# A minibinder for a Thoeris anti-defense 2-like protein

The target is a Thoeris anti-defense 2-like domain-containing protein.

Target sequence: MKFEEALKAMKAGSKAKLPSWGGYWYWSPEKETIIMHTKDGQELDIRETQSVVYTLQNILSDEWIIADEVNCPQLGGEATFSFGEAIKYLKRGSKVARKGWNGKKQYIQLATGISYKAADGEVVNCEHNAIGNMAVAFVGTSGVQMGWLASQADMLAEDWIFAEE

Starting binder sequence: DDEDDEPSDVHFDDPVAGRNYRRMRSRLRRAVREILRENPGMSEERARELRAAAAWLLESYRQGPEARLAARDAALANQ

In silico complex, binder last:
Amino acid sequence: MKFEEALKAMKAGSKAKLPSWGGYWYWSPEKETIIMHTKDGQELDIRETQSVVYTLQNILSDEWIIADEVNCPQLGGEATFSFGEAIKYLKRGSKVARKGWNGKKQYIQLATGISYKAADGEVVNCEHNAIGNMAVAFVGTSGVQMGWLASQADMLAEDWIFAEE
Amino acid sequence: DDEDDEPSDVHFDDPVAGRNYRRMRSRLRRAVREILRENPGMSEERARELRAAAAWLLESYRQGPEARLAARDAALANQ
């Protein structure tokens, strides 16, 4: 897209980039300007650019795209999110974790199609019309806990990440 | 060069804002000339888009130093 369309999208809350970039641009409503998020994680005001020629050449490009987790590794690989987003991704089949869960080996995942063995030895199978046969499973170093209990700290956290690569 | 030929018809209450605006205006004019010189086959439409982009960026400097100070203070707060 041309820069005019990219700017409209940025003002609406999107992030925009050129295809070759490791970084992206976004709109700051607070500052009423574009912030350049570099590939190295620096945030620079576009008005303080060191190379006006390079900035104008970028604005002239017609190859602008909306930045997302696929075309911008910074958004996918190191992005943190809220518990609400974590639950959304969980329901889509993703493994999610708090950033501090010991090197990402611990995570939660949505379990479906659950069968269990009752104390009397009977196997109860999810194929027998078990509506809502789902649970959040916590996968840890000592095994799987079926029926993970979120703490208030977990629910209020914004350091949720994707656990699996 | 070209910055000396332009009258100072834009008024700023803050002299720092006025200097920053004129400096950026000069930088933008030079950048436009350089891009046009390096792209002699550029269409009239593309040349117009280049000048509009430069004007858009220059307008940001009309806001004055308060916006720049706020941006600097926010950057310092992220340390």

Every structure and binding outcome here comes from computation, and none has been measured.

## Along the binder's second helix

Round 1. The binder's Arg46 rests against the target's Leu60 and hydrogen-bonds to its backbone. Does Arg46His compromise binding?

Result: Yes, predicted binding is weaker, so the starting design stays. His46 still touches Leu60 but makes no hydrogen bond. A shorter, mostly uncharged side chain probably suits this site less than a long, positive one.

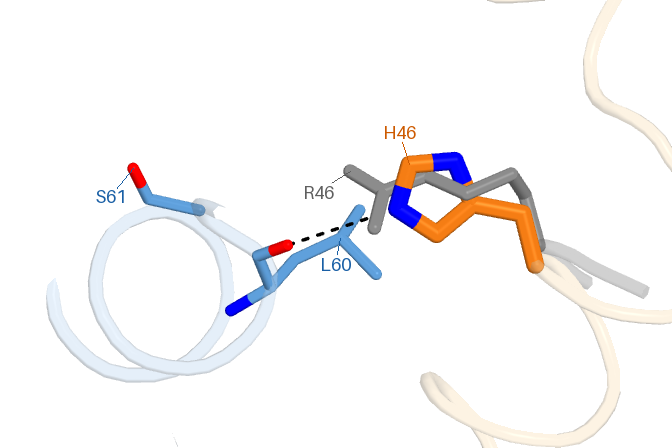
Arg46His beside target Leu60 and Ser61, with the old side chain in gray, the new one in orange and target residues in blue. Only one of the repeated predictions is pictured each time, with dashes for its possible hydrogen bonds; a bond that most other predictions lack is treated as absent in the text.

Round 2. The binder's Ala53 sits against the target's Ile59. Suppose Ala53Thr is introduced: what happens to binding?

Result: It is predicted to weaken greatly. The binder can no longer be placed reliably on the target. Threonine branches close to the backbone and carries a hydroxyl, which may fit poorly where a helix meets a hydrophobic surface.

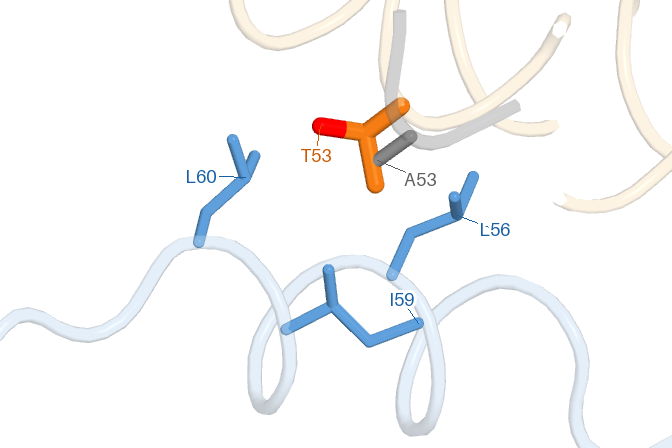
Ala53Thr with target Leu56, Ile59 and Leu60.

Round 3. The binder's Leu50 lies against Leu56 and Leu60 on a target helix. What is the binding consequence of Leu50Phe?

Result: Sharply reduced binding is predicted. No dependable bound arrangement emerges, so the cause is uncertain, but a broad, rigid ring may not fit against the two target leucines.

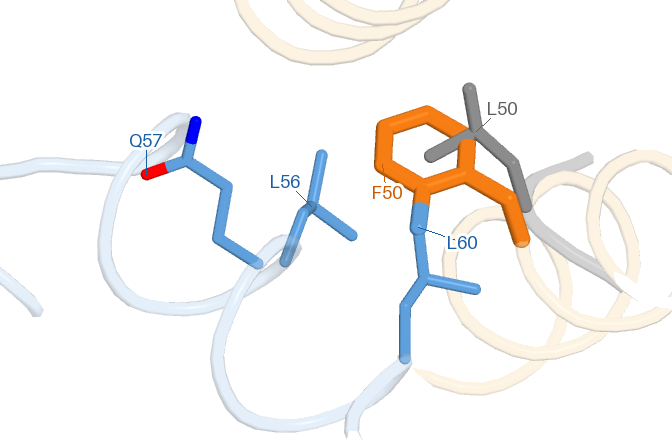
Leu50Phe with target Leu56, Gln57 and Leu60.

Round 4. The binder's Ala67 makes no consistent contact with the target. Is Ala67Glu a favourable change?

Result: It is neutral in the prediction and is not kept. Glu67 lies near the target's Glu32, also negative. Any repulsion seems to cost little, perhaps because water screens charges at the edge of the interface.

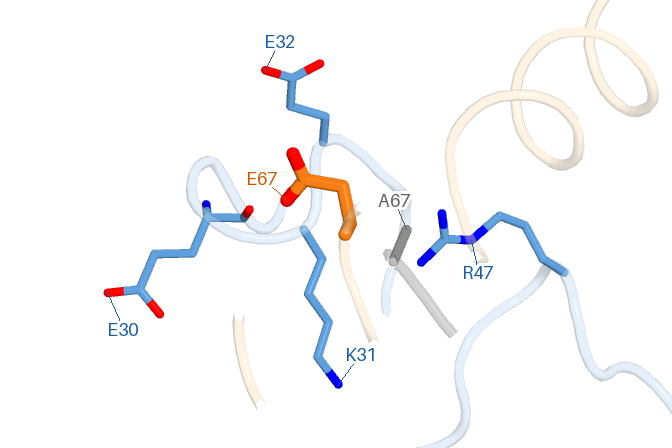
Ala67Glu with target Glu30, Lys31, Glu32 and Arg47.

Round 5. Does Leu50Arg, which replaces the binder leucine touching the target's Leu56 and Leu60, compromise binding?

Result: Yes, predicted binding suffers severely. The model gives no trustworthy placement of the binder. Burying a charge against two leucines is probably costly, and together with the phenylalanine result this suggests that the site needs both hydrophobicity and the shape of leucine.

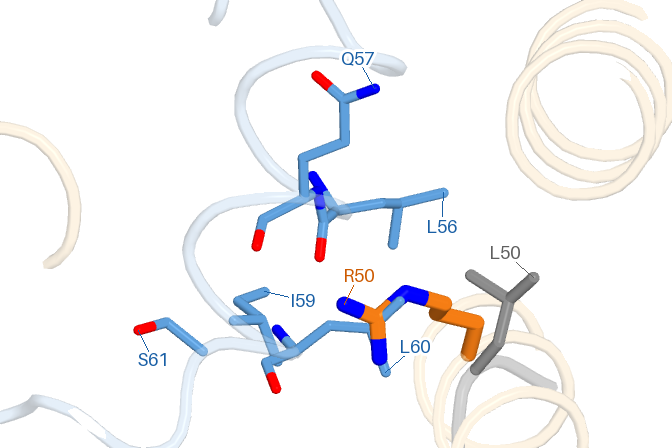
Leu50Arg, laid onto the earlier design's pose, with target Leu56, Gln57, Ile59, Leu60 and Ser61.

Round 6. The binder's Gln63 only grazes the target's Glu32 and Arg47. What would happen to binding with Gln63Lys?

Result: Little change is expected, and the starting design remains the best so far. Lys63 brushes Arg47 and forms no salt bridge with Glu32, so its charge appears to find no useful partner.

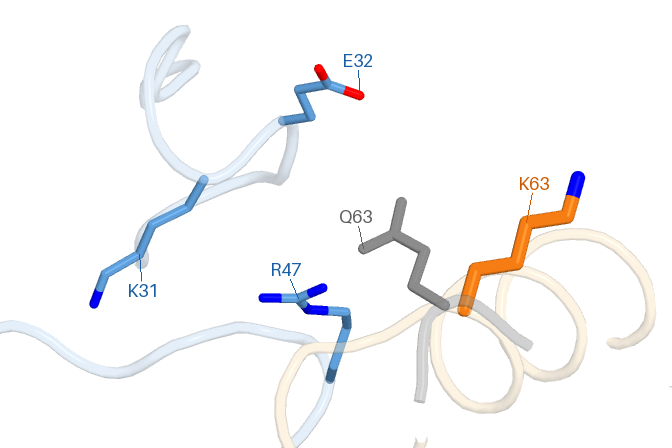
Gln63Lys with target Lys31, Glu32 and Arg47.

Round 7. Arg46Lys replaces the binder arginine that touches the target's Leu60 and hydrogen-bonds to its backbone. What is the consequence for binding?

Result: Enhanced binding is predicted, and this becomes the best design so far. Lys46 stays against Leu60 and forms a salt bridge with the target's Asp62. That pairing may outweigh two like-charge approaches, binder Lys46 to target Lys2 and binder Glu49 to target Asp62. Lysine seems to place a positive charge where neither arginine nor histidine does.

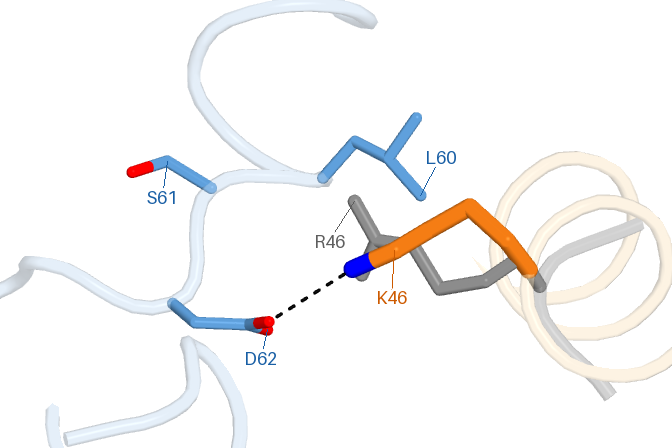
Arg46Lys with target Leu60, Ser61 and Asp62.

## Toward the target's strands

Round 8. In the design carrying Lys46, the binder's Ser60 lies against the target's Arg47. Could Ser60Met be called a favourable change?

Result: Yes, the prediction is favourable, and the substitution is carried forward. Met60 reaches Trp27 and Thr33 on the target's strands. Its long, flexible, nonpolar side chain probably covers surface that serine is too short to reach.

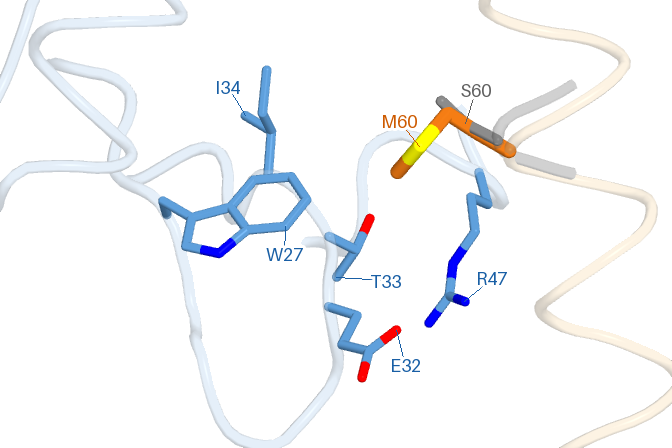
Ser60Met with target Trp27, Glu32, Thr33, Ile34 and Arg47.

Round 9. The binder's Pro65 has no lasting contact with the target. Does Pro65Leu compromise binding?

Result: It doesn't; it strengthens predicted binding and joins Lys46 and Met60 in the best design so far. Leu65 also stays clear of the target, so contacts do not explain the gain. Leucine generally suits a helix better than proline and may steady this part of the binder.

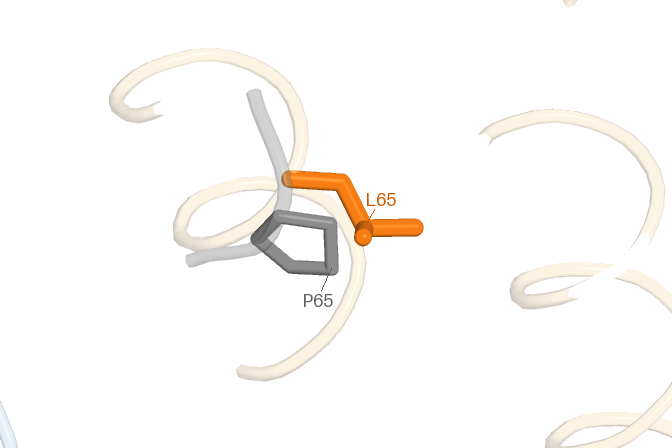
Pro65Leu, with no target residue close enough to be drawn.

## Around the target's Val52, Val53 and Leu56

Round 10. The binder's Ala54 rests on the target's Leu56. Suppose Ala54Glu is introduced: how does binding respond?

Result: Hardly any change is predicted, and alanine stays. Glu54 only skims Leu56. Elsewhere, binder Met24 gains contact with target Val52, while binder Leu57 loses contact with target Ile46. These shifts may roughly cancel.

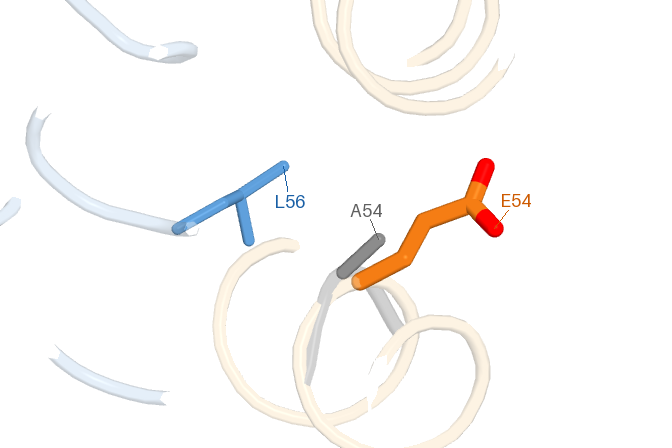
Ala54Glu with target Leu56.

Round 11. Val32, on the binder's first helix, makes only glancing contact with the target's Leu56. What does Val32Lys mean for binding?

Result: Computed binding is essentially unaltered, and the substitution is not kept. Lys32 has no regular target partner, while binder Glu34 settles against target Val53. The valine apparently contributes little to the interface.

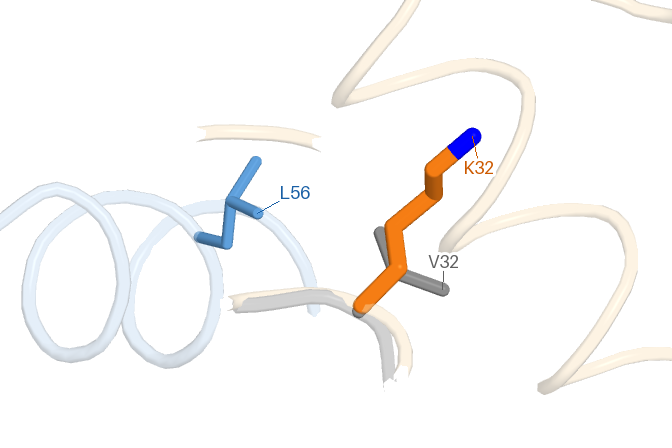
Val32Lys with target Leu56.

Round 12. The binder's Ala31 nestles against the target's Val52 and Val53. Is Ala31Leu favourable for binding?

Result: No, it is predicted to be strongly unfavourable. Leu31 touches target Val53 and Leu56, but binder Ile35 loses both, and binder Arg27 loses its hydrogen bond to the backbone of target Thr49. New contacts from binder Met24, Trp56 and Leu57 to target Val52, Ile46 and Thr55, respectively, do not compensate. The larger side chain probably acts as a wedge, disturbing its neighbours' fit.

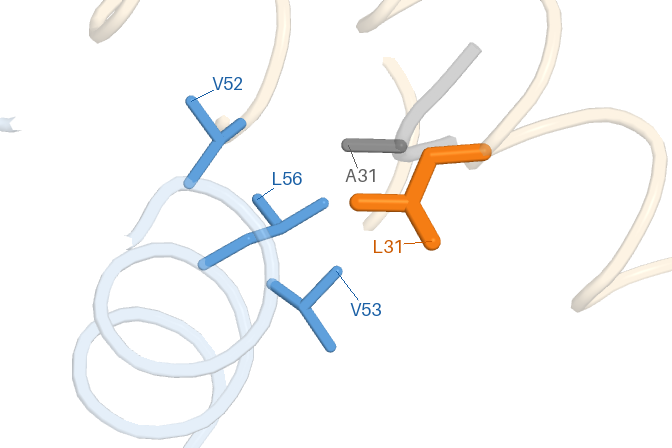
Ala31Leu with target Val52, Val53 and Leu56.

Round 13. The binder's Leu28 contacts the target's Val52 and Leu56. Does Leu28Asn compromise binding?

Result: No, predicted binding is about the same, though the substitution is not carried forward. Asn28 just brushes Val52. Binder Met24 gains contact with that valine, and binder Leu57 loses target Ile46. Met24 may partly stand in for the missing leucine.

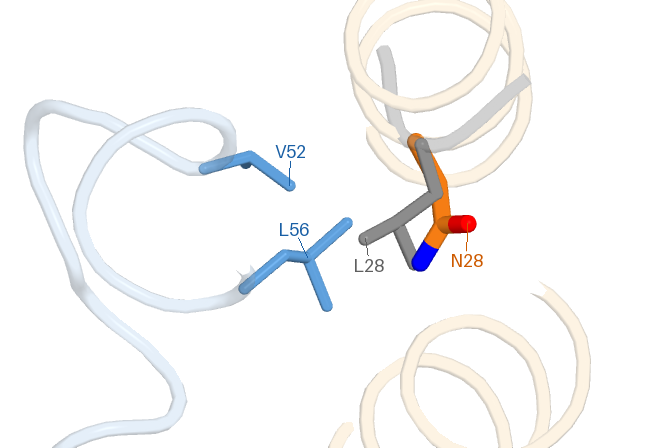
Leu28Asn with target Val52 and Leu56.

## Along the target helix from Val53 to Leu60

Round 14. Suppose Ala53Leu replaces the binder alanine that sits against the target's Ile59. What would happen to binding?

Result: It is expected to weaken, so alanine stays. Leu53 touches target Ile59 and Leu60, and binder Glu49 also reaches Leu60, so lost contacts are not the explanation. With threonine also faring poorly, the likely reading is a tight space that accommodates a methyl group best.

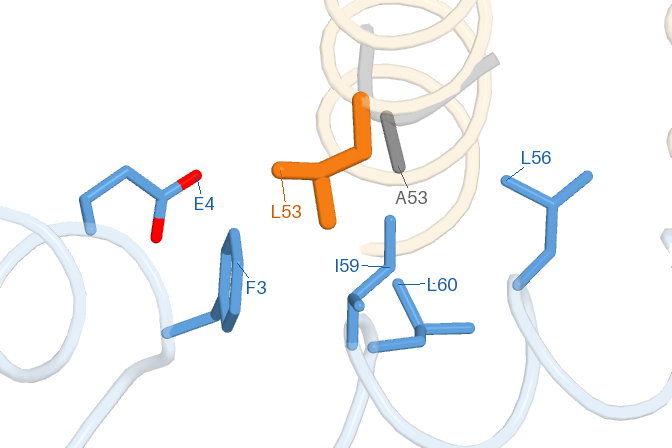
Ala53Leu with target Phe3, Glu4, Leu56, Ile59 and Leu60.

Round 15. The binder's Glu34 lightly touches the target's Val53. What is the binding consequence of Glu34Met?

Result: Modelled binding is much the same, and the best design so far stands. Met34 lies more fully against Val53, and binder Arg68 gains a salt bridge with target Glu48. These additions may be too exposed to water to matter much.

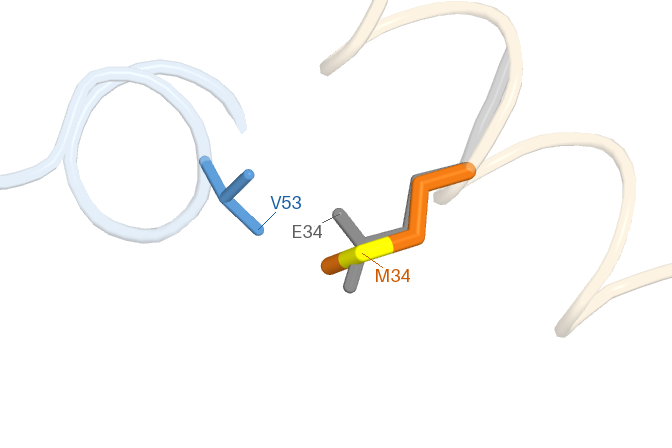
Glu34Met with target Val53.

Round 16. The binder's Leu57 leans on Ile46 in a target loop. Is Leu57Ser a favourable change?

Result: No, the prediction is unfavourable, and leucine stays. Ser57 loses Ile46 and scarcely reaches target Leu56 and Ile59. Binder Arg27 gains a hydrogen bond to the backbone of target Gln50, but the small, polar serine probably leaves a hydrophobic gap that costs more.

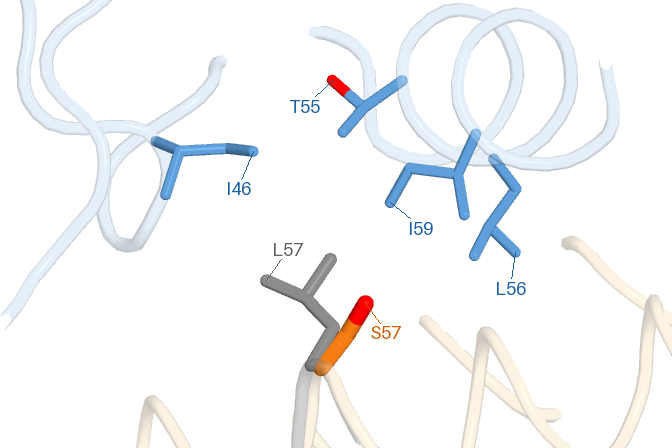
Leu57Ser with target Ile46, Thr55, Leu56 and Ile59.

## The whole interface

The best design overall carries Arg46Lys, Ser60Met and Pro65Leu. Its predicted binding is far better than that of the starting design, and its interface is modelled with confidence.

Final binder sequence: DDEDDEPSDVHFDDPVAGRNYRRMRSRLRRAVREILRENPGMSEEKARELRAAAAWLLEMYRQGLEARLAARDAALANQ

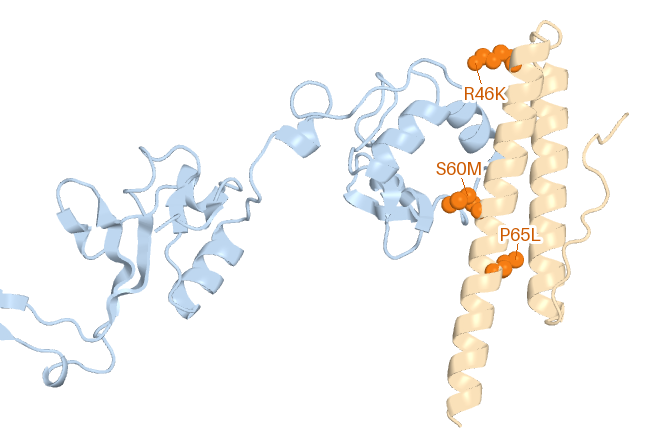
The final complex, with the target in pale blue, the binder in pale orange and the side chains that differ from the start as orange spheres.

The predictions favour a closely fitted hydrophobic face against the target helix running from Val52 to Leu60. On the binder, that means leucine at position 50, leucine at 57 to reach the nearby target Ile46, and small alanines at 31 and 53. Binder Ile35 also lies along this helix, and Trp56 meets target Phe3, Leu7, Ile34 and Ile59, although neither position is varied here.

Around that core, the predictions favour lysine at binder position 46, which pairs with target Asp62 and, in the final model, hydrogen-bonds to the backbone of target Leu60. They also favour methionine at binder position 60, against target Trp27, Thr33 and Arg47, and leucine over proline at 65, away from the target. The single substitutions tried at binder positions 28, 32, 34, 54, 63 and 67 make little predicted difference.

The changes to avoid in the binder, by these predictions, are larger side chains at 31 or 53, an aromatic ring or positive charge at 50, a small polar residue at 57 and histidine at 46. Added contacts alone are a poor guide, since the fit of each side chain to its space appears to matter more.